Interviewer: What is the target, and which part of it does the binder face?

Designer: It is a gp18 domain-containing protein from the baseplate plug of Pam3, a virus that infects cyanobacteria; the sequence may be one domain of it. The site combines a helix carrying Glu102, Val103, Glu106 and Ala107, strands with Tyr70, Tyr72 and His96, and loops with Met1, Thr59, Pro60 and Trp63. It is largely greasy and aromatic, with acidic charge on the helix.

Interviewer: Here are the starting sequences, the binder being a nanobody numbered straight along its chain.
Target: MYKIKLKSMPYQEFHFTIRDCKLRVTLRYNSIGTQWFMDVYDVKKQKVIVQGAALVVGTPILWRSPTEYYFYLTDEEQLGLDPIFMDDLDSRCVLHVGLKSEVLDEAI
Starting binder: QVQLVESGGGLVQPRGSLRLSCAASGFTQNFLLMSWYRQAPGKEREMVSTILNFSDFTNYSDSVKGRFTISRDNAKNTVYLHMNSLKPEDTAVYYCNARLSSGRPWGQGTQVTVSS

A model of the two together, with the target as the first chain:
Amino acid sequence: MYKIKLKSMPYQEFHFTIRDCKLRVTLRYNSIGTQWFMDVYDVKKQKVIVQGAALVVGTPILWRSPTEYYFYLTDEEQLGLDPIFMDDLDSRCVLHVGLKSEVLDEAI
Amino acid sequence: QVQLVESGGGLVQPRGSLRLSCAASGFTQNFLLMSWYRQAPGKEREMVSTILNFSDFTNYSDSVKGRFTISRDNAKNTVYLHMNSLKPEDTAVYYCNARLSSGRPWGQGTQVTVSS
């Protein structure tokens, strides 16, 4: 898995490439619900992969989707707390991206 | 830091049964997969069984298929290895290993001895 450096900003957008997929990822903070959401767009396929995926700790995002990749959010203070403040993505919570095949290959 | 603690090893007669547990101590993220390995005297460590946390996938080595069952209890963050029809050749130290986002921790091992 690869770490993605995030900022303490209520809206942030970044691009990266994994397994020949060029992805645009948008993170959005909802101050009313105190939640972070993620949108994923595949630039090469010109296709929305997901809109409004809640950022939660400890459960892979897009794992059950037909994508080759998944996202995984960790709590580096080991409290198991989802990001509820704007600054939770600046150090305590770390977003990772990985390939499902790498996990499955370890299982066989 | 996450620690894995194996338990449930011991001395058992052939054709007996034993259940091993691998518990994550302290707060942990959910594992992506967990594996049981074993090492018999004079042999290299070998994979016994693997379970994925977020799917129905399980895998077993040929030497244990049909006799051993791996399962998990996510509420306790624990993985089990239920061993049936034990043979003397199953005698080994059993280790659990986990794939986490931040590493691959190993347990300290639990001894299983199958003797008549």
């Amino acid at each position: 898995m690869y770490k993605i450096k995030l900022k303490s900003m209520p809206y942030q957008e970044f691009h990266f490439t994994i397994r020949d997929c060029k992805l645009r990822v948008t993170l959005r903070y909802n101050s009313i619900g105190t939640q972070w959401f993620m949108d994923v767009y595949d630039v090469k396929k010109q296709k929305v992969i997901v809109q409004g995926a809640a950022l939660v700790v400890g459960t892979p995002i897009l794992w059950r989707s037909p994508t080759e990749y998944y996202f995984y959010l960790t709590d580096e203070e080991q409290l198991g707390l989802d990001p509820i403040f704007m600054d939770d993505l600046d150090s305590r919570c770390v977003l990772h991206v990985g390939l499902k095949s790498e996990v499955l290959d370890e299982a066989i | 830091q996450v620690q894995l603690v194996e338990s449930g090893g011991g001395l058992v007669q052939p054709r007996g049964s034993l259940r091993l547990s691998c518990a994550a101590s302290g707060f942990t993220q959910n594992f992506l997969l967990m594996s049981w390995y074993r090492q018999a005297p004079g042999k290299e460590r070998e994979m016994v069984s693997t379970i994925l946390n977020f799917s129905d996938f399980t895998n077993y080595s040929d030497s244990v298929k049909g006799r051993f069952t791996i399962s998990r209890d996510n509420a306790k963050n624990t993985v089990y290895l239920h061993m049936n029809s034990l043979k003397p050749e199953d005698t080994a130290v059993y280790y659990c290993n986990a794939r986490l986002s931040s590493g691959r921790p190993w347990g300290q091992g639990t001894q299983v001895t199958v003797s008549s």

Interviewer: How are candidates compared?

Designer: Structures and binding effects alike are computed by a model, not measured in a laboratory. Each candidate is set against the running best, and whether any of them really binds is unknown.

Interviewer: The first candidate has histidine in place of Phe27, asparagine in place of Thr50, tryptophan in place of Phe54 and aspartate in place of Ser55. What do the old residues do?

Designer: Phe27, in the first binding loop (CDR1), only grazes the target's Gln78. The others are in the second loop (CDR2): Thr50 touches Ala107, Phe54 nestles against Thr59, Pro60 and Trp63, and Ser55 has no steady contact. The four replacements together bring a predicted loss, so the start remains the running best. The model finds no reliable pose, and the contacts can't say which replacement is to blame.

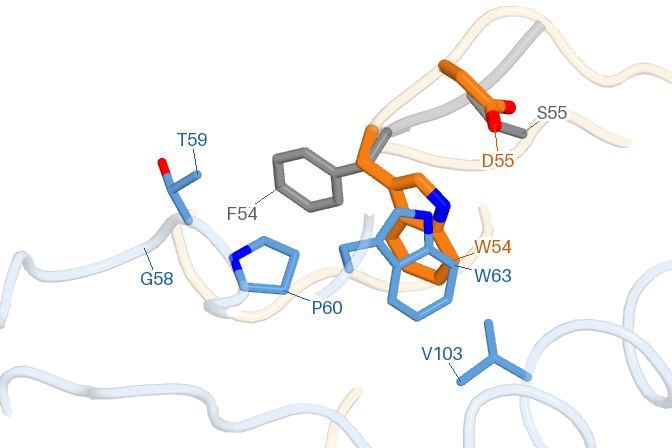
Tryptophan in place of Phe54 and aspartate in place of Ser55, near target Thr59, Pro60 and Trp63, laid onto the earlier pose (old side chains gray, new ones orange, target residues blue). Dashes in these pictures mark polar contacts in a single prediction; a bond that most other predictions lack is treated as absent in the text.

Interviewer: Next, serine replaces Phe27, proline replaces Leu33, asparagine replaces Ser55 and tyrosine replaces Arg99.

Designer: Leu33, in CDR1, lies against Val103, Glu106 and Ala107. Arg99, in the third loop (CDR3), packs on Glu106 and forms a salt bridge with it. Phe27 and Ser55 contribute little. The modelled interaction gets much weaker, and the candidate is dropped. No dependable pose remains. One likely factor, though not isolated, is that tyrosine lacks the positive charge that pairs with Glu106.

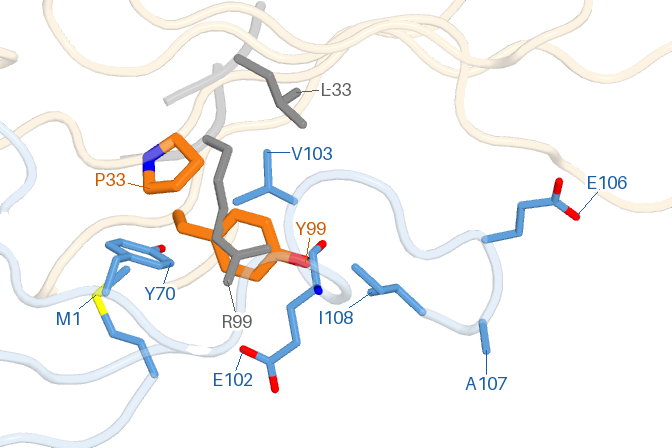
Tyrosine in place of Arg99 and proline in place of Leu33, near target Val103, Glu106 and Ala107.

Interviewer: What about a single replacement, proline in place of Phe54?

Designer: Phe54 offers its ring to Thr59, Pro60 and Trp63. Losing it costs a great deal: this is a large predicted loss, and the running best stands. The pose is no longer trustworthy. With only one change, the inference is fairly direct: proline has no aromatic ring to cover this greasy patch.

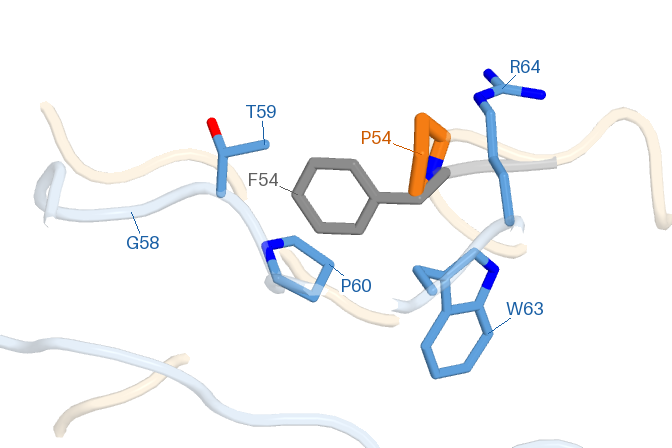
Proline in place of Phe54, near target Thr59, Pro60 and Trp63, laid onto the earlier pose.

Interviewer: And tryptophan in place of Arg99, alone?

Designer: Here the old arginine has its salt bridge with Glu106 at stake. The prediction is roughly level, so the running best keeps Arg99. Trp99 gives up the charge pairing but spreads over Glu102, Val103 and Glu106. Probably the broader packing offsets the lost salt bridge.

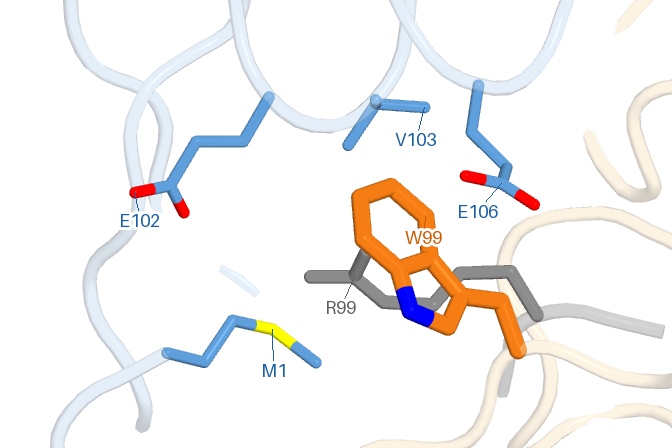
Tryptophan in place of Arg99, near target Glu102, Val103 and Glu106.

Interviewer: Now methionine replaces Phe27, tyrosine replaces Leu33, histidine replaces Arg99 and leucine replaces Ser101.

Designer: Ser101, in CDR3, sits against Met1, Tyr72 and His96. Leu33 and Arg99 hold the helix as before, while Phe27 still only grazes Gln78. The outcome is a predicted loss, and none of the four is kept. The interface isn't modelled with confidence, so the contacts don't reveal which replacement does the harm.

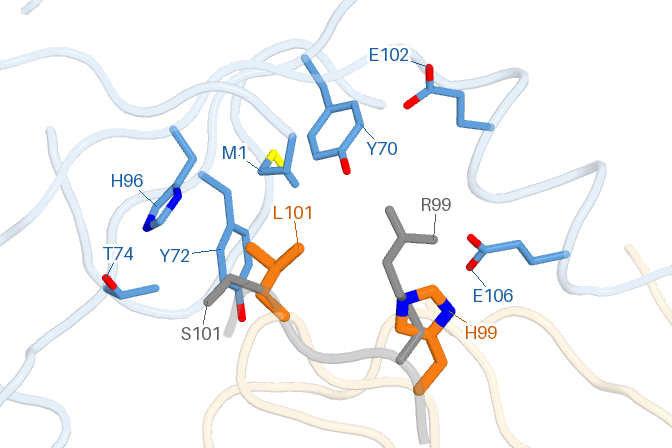
Leucine in place of Ser101 and histidine in place of Arg99, near target Met1, Tyr72, His96 and Glu106.

Interviewer: Consider tyrosine in place of Phe54. It keeps the ring and adds a hydroxyl.

Designer: The phenylalanine it replaces rests on Thr59, Pro60 and Trp63. Even this small change gives a predicted loss, so Phe54 stays. The model no longer places the binder convincingly. A plausible reason is that the added polar group is poorly suited to a mostly greasy patch.

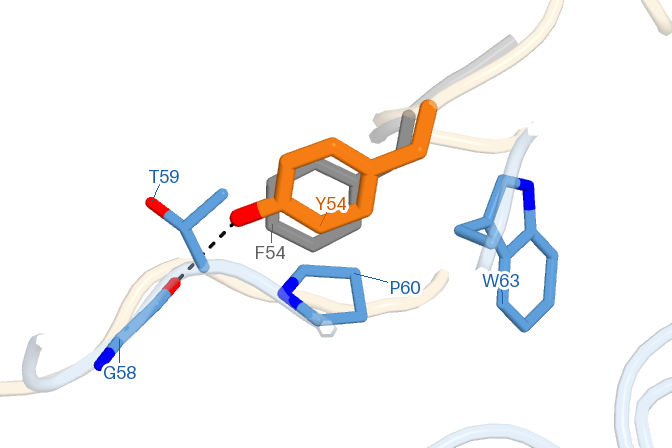
Tyrosine in place of Phe54, near target Thr59, Pro60 and Trp63.

Interviewer: Then aspartate in place of Asn59, again a single replacement.

Designer: Asn59 is in CDR2, where its side chain hydrogen-bonds to the backbone of Ala107. The modelled interaction becomes far weaker, and asparagine is retained. No firm pose survives. Aspartate is similar in size but negatively charged, which probably sits badly so close to Glu106.

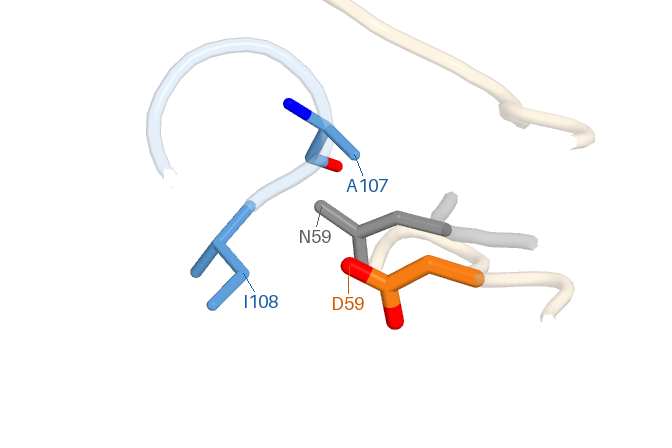
Aspartate in place of Asn59, near target Ala107 and Ile108.

Interviewer: The next candidate puts tyrosine in place of Phe27, proline in place of Leu32, threonine in place of Arg99 and arginine in place of Ser101.

Designer: Leu32, in CDR1, covers Met1, Tyr70, Tyr72 and Val103. Arg99 pairs with Glu106, Ser101 meets Met1, Tyr72 and His96, and Phe27 adds little. A large predicted loss follows, leaving the running best unchanged. The binding arrangement is unresolved. Proline offers less greasy surface than Leu32, which may contribute, but the four changes can't be separated.

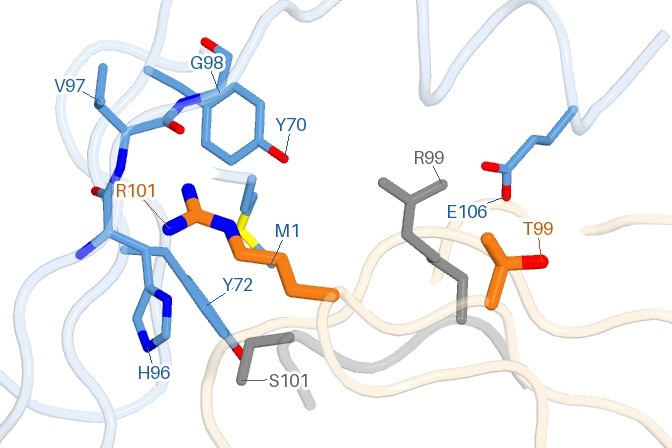
Arginine in place of Ser101 and threonine in place of Arg99, near target Met1, Tyr72, His96 and Glu106, laid onto the earlier pose.

Interviewer: Now glycine replaces Gln29, tryptophan replaces Arg99, glycine replaces Ser101 and lysine replaces Arg104.

Designer: Gln29, in CDR1, lightly meets Tyr72 and Thr74. Arg99 and Arg104 both form salt bridges with Glu106, and Ser101 packs on Met1, Tyr72 and His96. Together the replacements give a predicted gain, and all four carry forward in a new running best. Trp99 spans Glu102, Val103 and Glu106, while Lys104 keeps a salt bridge with Glu106. Gly29 and Gly101 make only light contacts. Thr28's side chain gains a hydrogen bond to the backbone of Gly80, though Leu32 loses Val103. Since Trp99 alone is about neutral, the gain seems to depend on its companions, but which ones is unclear.

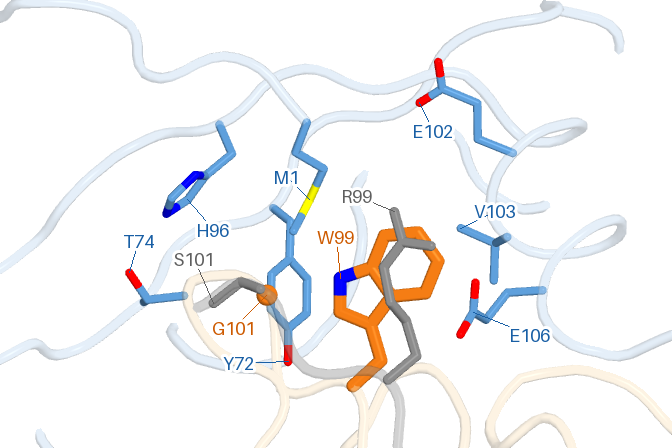
Tryptophan in place of Arg99 and glycine in place of Ser101, near target Met1, Tyr72, Glu102 and Glu106.

Interviewer: From there, isoleucine replaces Thr28, proline replaces Gly29, histidine replaces Phe54 and lysine replaces Gly101.

Designer: Thr28 holds Gly80 through that hydrogen bond and by packing. Phe54 covers Thr59, Pro60 and Trp63, and its backbone also hydrogen-bonds to Trp63. Gly29 and Gly101 touch the target lightly. The prediction drops sharply, and all four are discarded. The model offers no secure pose. Isoleucine can't make Thr28's side-chain hydrogen bond, a possible part of the loss, but no single replacement is isolated.

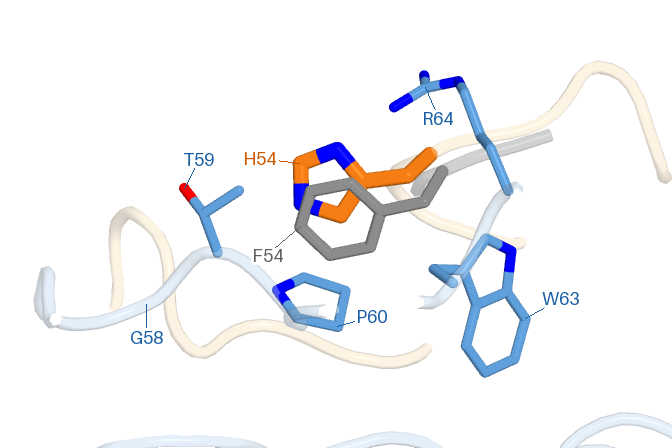
Histidine in place of Phe54, near target Thr59, Pro60 and Trp63, laid onto the earlier pose.

Interviewer: What does leucine do in place of Met34?

Designer: Met34 is in CDR1 but has no steady contact with the target. The predicted effect is negligible, so methionine stays. Leu34 doesn't reach the target either, although Thr28's side chain picks up a hydrogen bond to the backbone of Leu79. Swapping one greasy residue for another away from the interface would be expected to matter little.

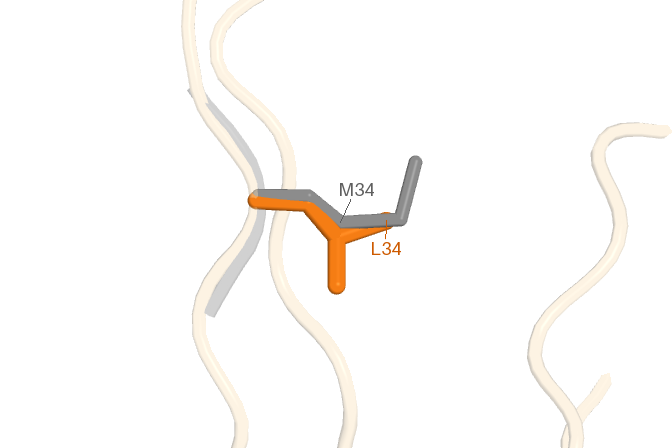
Leucine in place of Met34, with no target residue close enough to be drawn.

Interviewer: Next come leucine in place of Phe27, tyrosine in place of Phe31, phenylalanine in place of Leu33 and aspartate in place of Thr50.

Designer: Phe27 and Phe31, both in CDR1, lack steady contacts at this stage. Leu33 packs on Val103 and Glu106, and Thr50 on Ala107. This candidate suffers a large predicted loss and goes no further. Its pose is unreliable. Aspartate brings negative charge near the acidic helix, a plausible contributor, though the other three may matter too.

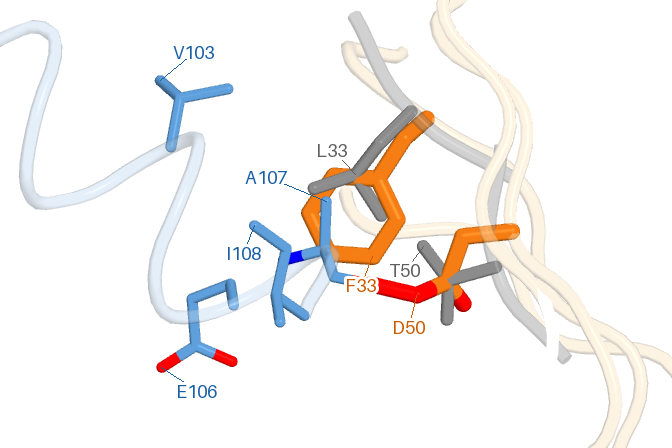
Phenylalanine in place of Leu33 and aspartate in place of Thr50, near target Val103, Glu106 and Ala107.

Interviewer: And proline in place of Leu32, aspartate in place of Phe57, phenylalanine in place of Trp99 and glycine in place of Ser102?

Designer: Leu32 packs on Met1 and Tyr72, Phe57 in CDR2 on Ala107, and Trp99 on Glu102, Val103 and Glu106. Ser102, in CDR3, has only light contacts, including Met1 and His96. The modelled interaction weakens severely, so the running best holds. No pose can be relied on. Several greasy contacts are altered at once, and the blame can't be divided.

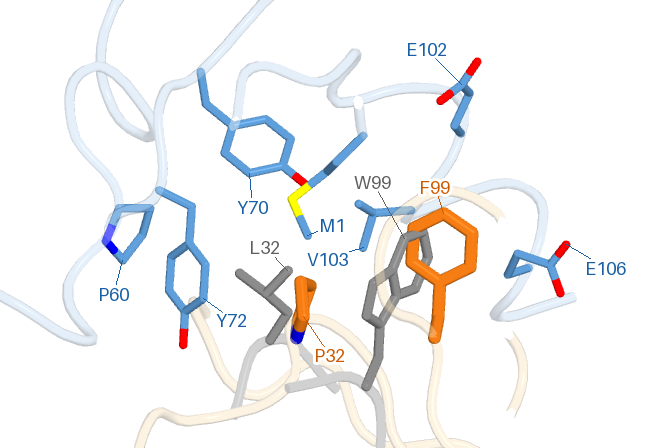
Phenylalanine in place of Trp99 and proline in place of Leu32, near target Met1, Tyr72, Glu102 and Glu106.

Interviewer: Now aspartate in place of Gly103, by itself.

Designer: Gly103 is in CDR3 and has no steady target contact. The result is a predicted gain, and Asp103 joins the running best. It doesn't touch the target either. Instead, Phe27 now packs on Val57, Gln78 and Gly80, while Thr28 loses its hydrogen bond to Gly80, Asn30 its backbone hydrogen bond to Tyr72, and Leu33 its contact with Val103. Any benefit is presumably indirect; the contacts don't show how it arises.

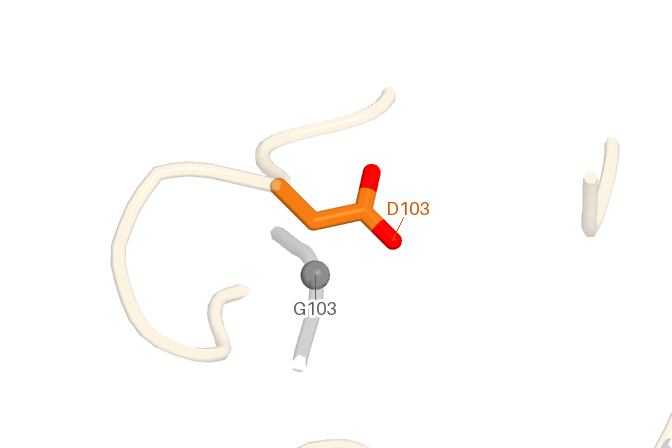
Aspartate in place of Gly103, with no target residue close enough to be drawn.

Interviewer: What about isoleucine in place of Leu32?

Designer: Leu32 now lies against Met1, Tyr70 and Tyr72. The replacement brings a predicted loss, and leucine remains. Ile32 meets Met1, Tyr72 and Val103, and Trp99 gains Glu102, but Leu100 loses Met1. That mixed exchange doesn't clearly explain the result.

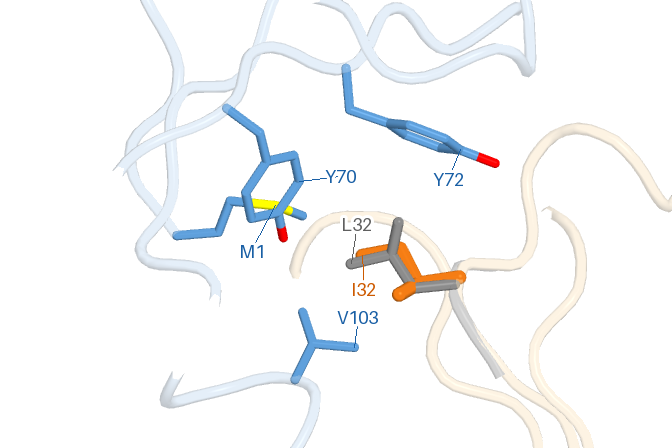
Isoleucine in place of Leu32, near target Met1, Tyr70, Tyr72 and Val103.

Interviewer: Then arginine replaces Gly29, valine replaces Leu32, serine replaces Thr50 and leucine replaces Phe57.

Designer: Gly29 hydrogen-bonds to Tyr72 through its backbone. Leu32 packs on Met1, Tyr70 and Tyr72, while Thr50 and Phe57 both touch Ala107. The predicted gain is large, and all four are adopted. Arg29 keeps the backbone bond, and its side chain adds packing and a hydrogen bond to the backbone of Gly58. Val32 meets Tyr72 and Val103, and Ser50's side chain hydrogen-bonds to the backbone of Ala107. Leu57 loses steady contact, but Met47 reaches Ile108, Phe54 reaches Tyr72 and Trp99 reaches Glu102. The new polar contacts probably help, though the gain belongs to the set.

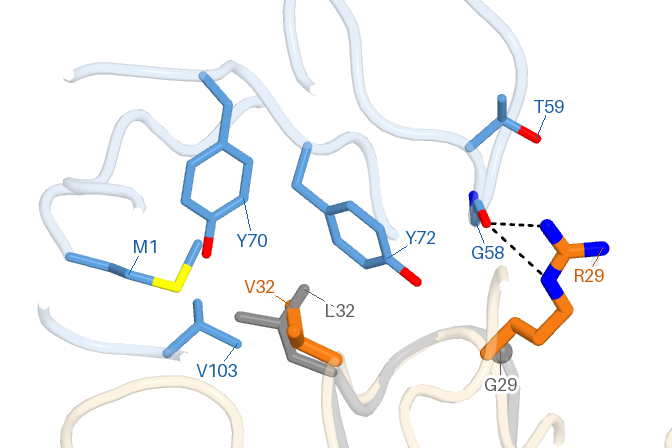
Valine in place of Leu32 and arginine in place of Gly29, near target Gly58, Tyr72 and Val103.

Interviewer: Where does the running best end up?

Designer: That candidate is the best overall, with a confidently modelled interface and a large predicted gain over the start. It carries Arg29, Val32, Ser50, Leu57, Trp99, Gly101, Asp103 and Lys104.
Best design: QVQLVESGGGLVQPRGSLRLSCAASGFTRNFVLMSWYRQAPGKEREMVSSILNFSDLTNYSDSVKGRFTISRDNAKNTVYLHMNSLKPEDTAVYYCNAWLGSDKPWGQGTQVTVSS

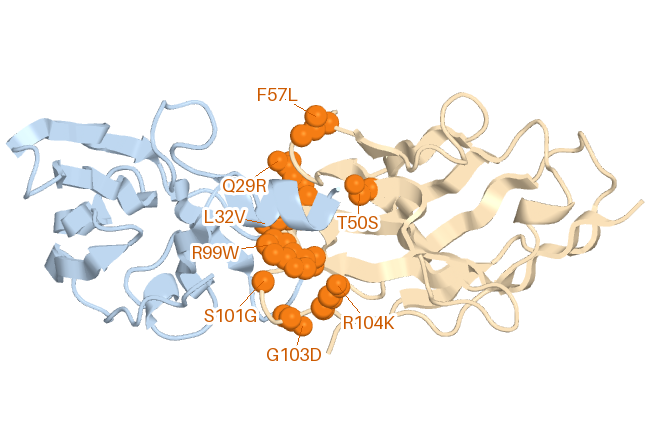
The whole complex, target pale blue and binder pale orange, with the side chains that differ from the start as orange spheres.

Interviewer: So what does this target want from a binder?

Designer: The predictions favor a greasy aromatic at position 54, against Pro60 and Trp63. Phenylalanine is best supported there, since proline and tyrosine each lose on their own. Position 59 favors asparagine, which bonds to the backbone of Ala107; aspartate is a change to avoid. At position 50, serine fits the best design, while asparagine and aspartate appear only in losing groups.

Facing the acidic helix, tryptophan at 99 works alongside a positive charge at 104, which pairs with Glu106. Tryptophan alone is no clear improvement over arginine. Position 32 favors a compact greasy side chain, but its neighbors matter: isoleucine loses alone, valine succeeds within a group, and proline appears only in heavy losses. Leucine at 33 and phenylalanine at 27 are safest left alone, as every group replacing them fares worse, though none isolates them. Arginine at 29 looks promising for reaching Gly58, again with shared credit.

Finally, aspartate at 103 shows that a residue without target contact can still improve the prediction. Negative charge is a poorer prospect beside the acidic helix, as position 59 shows most directly.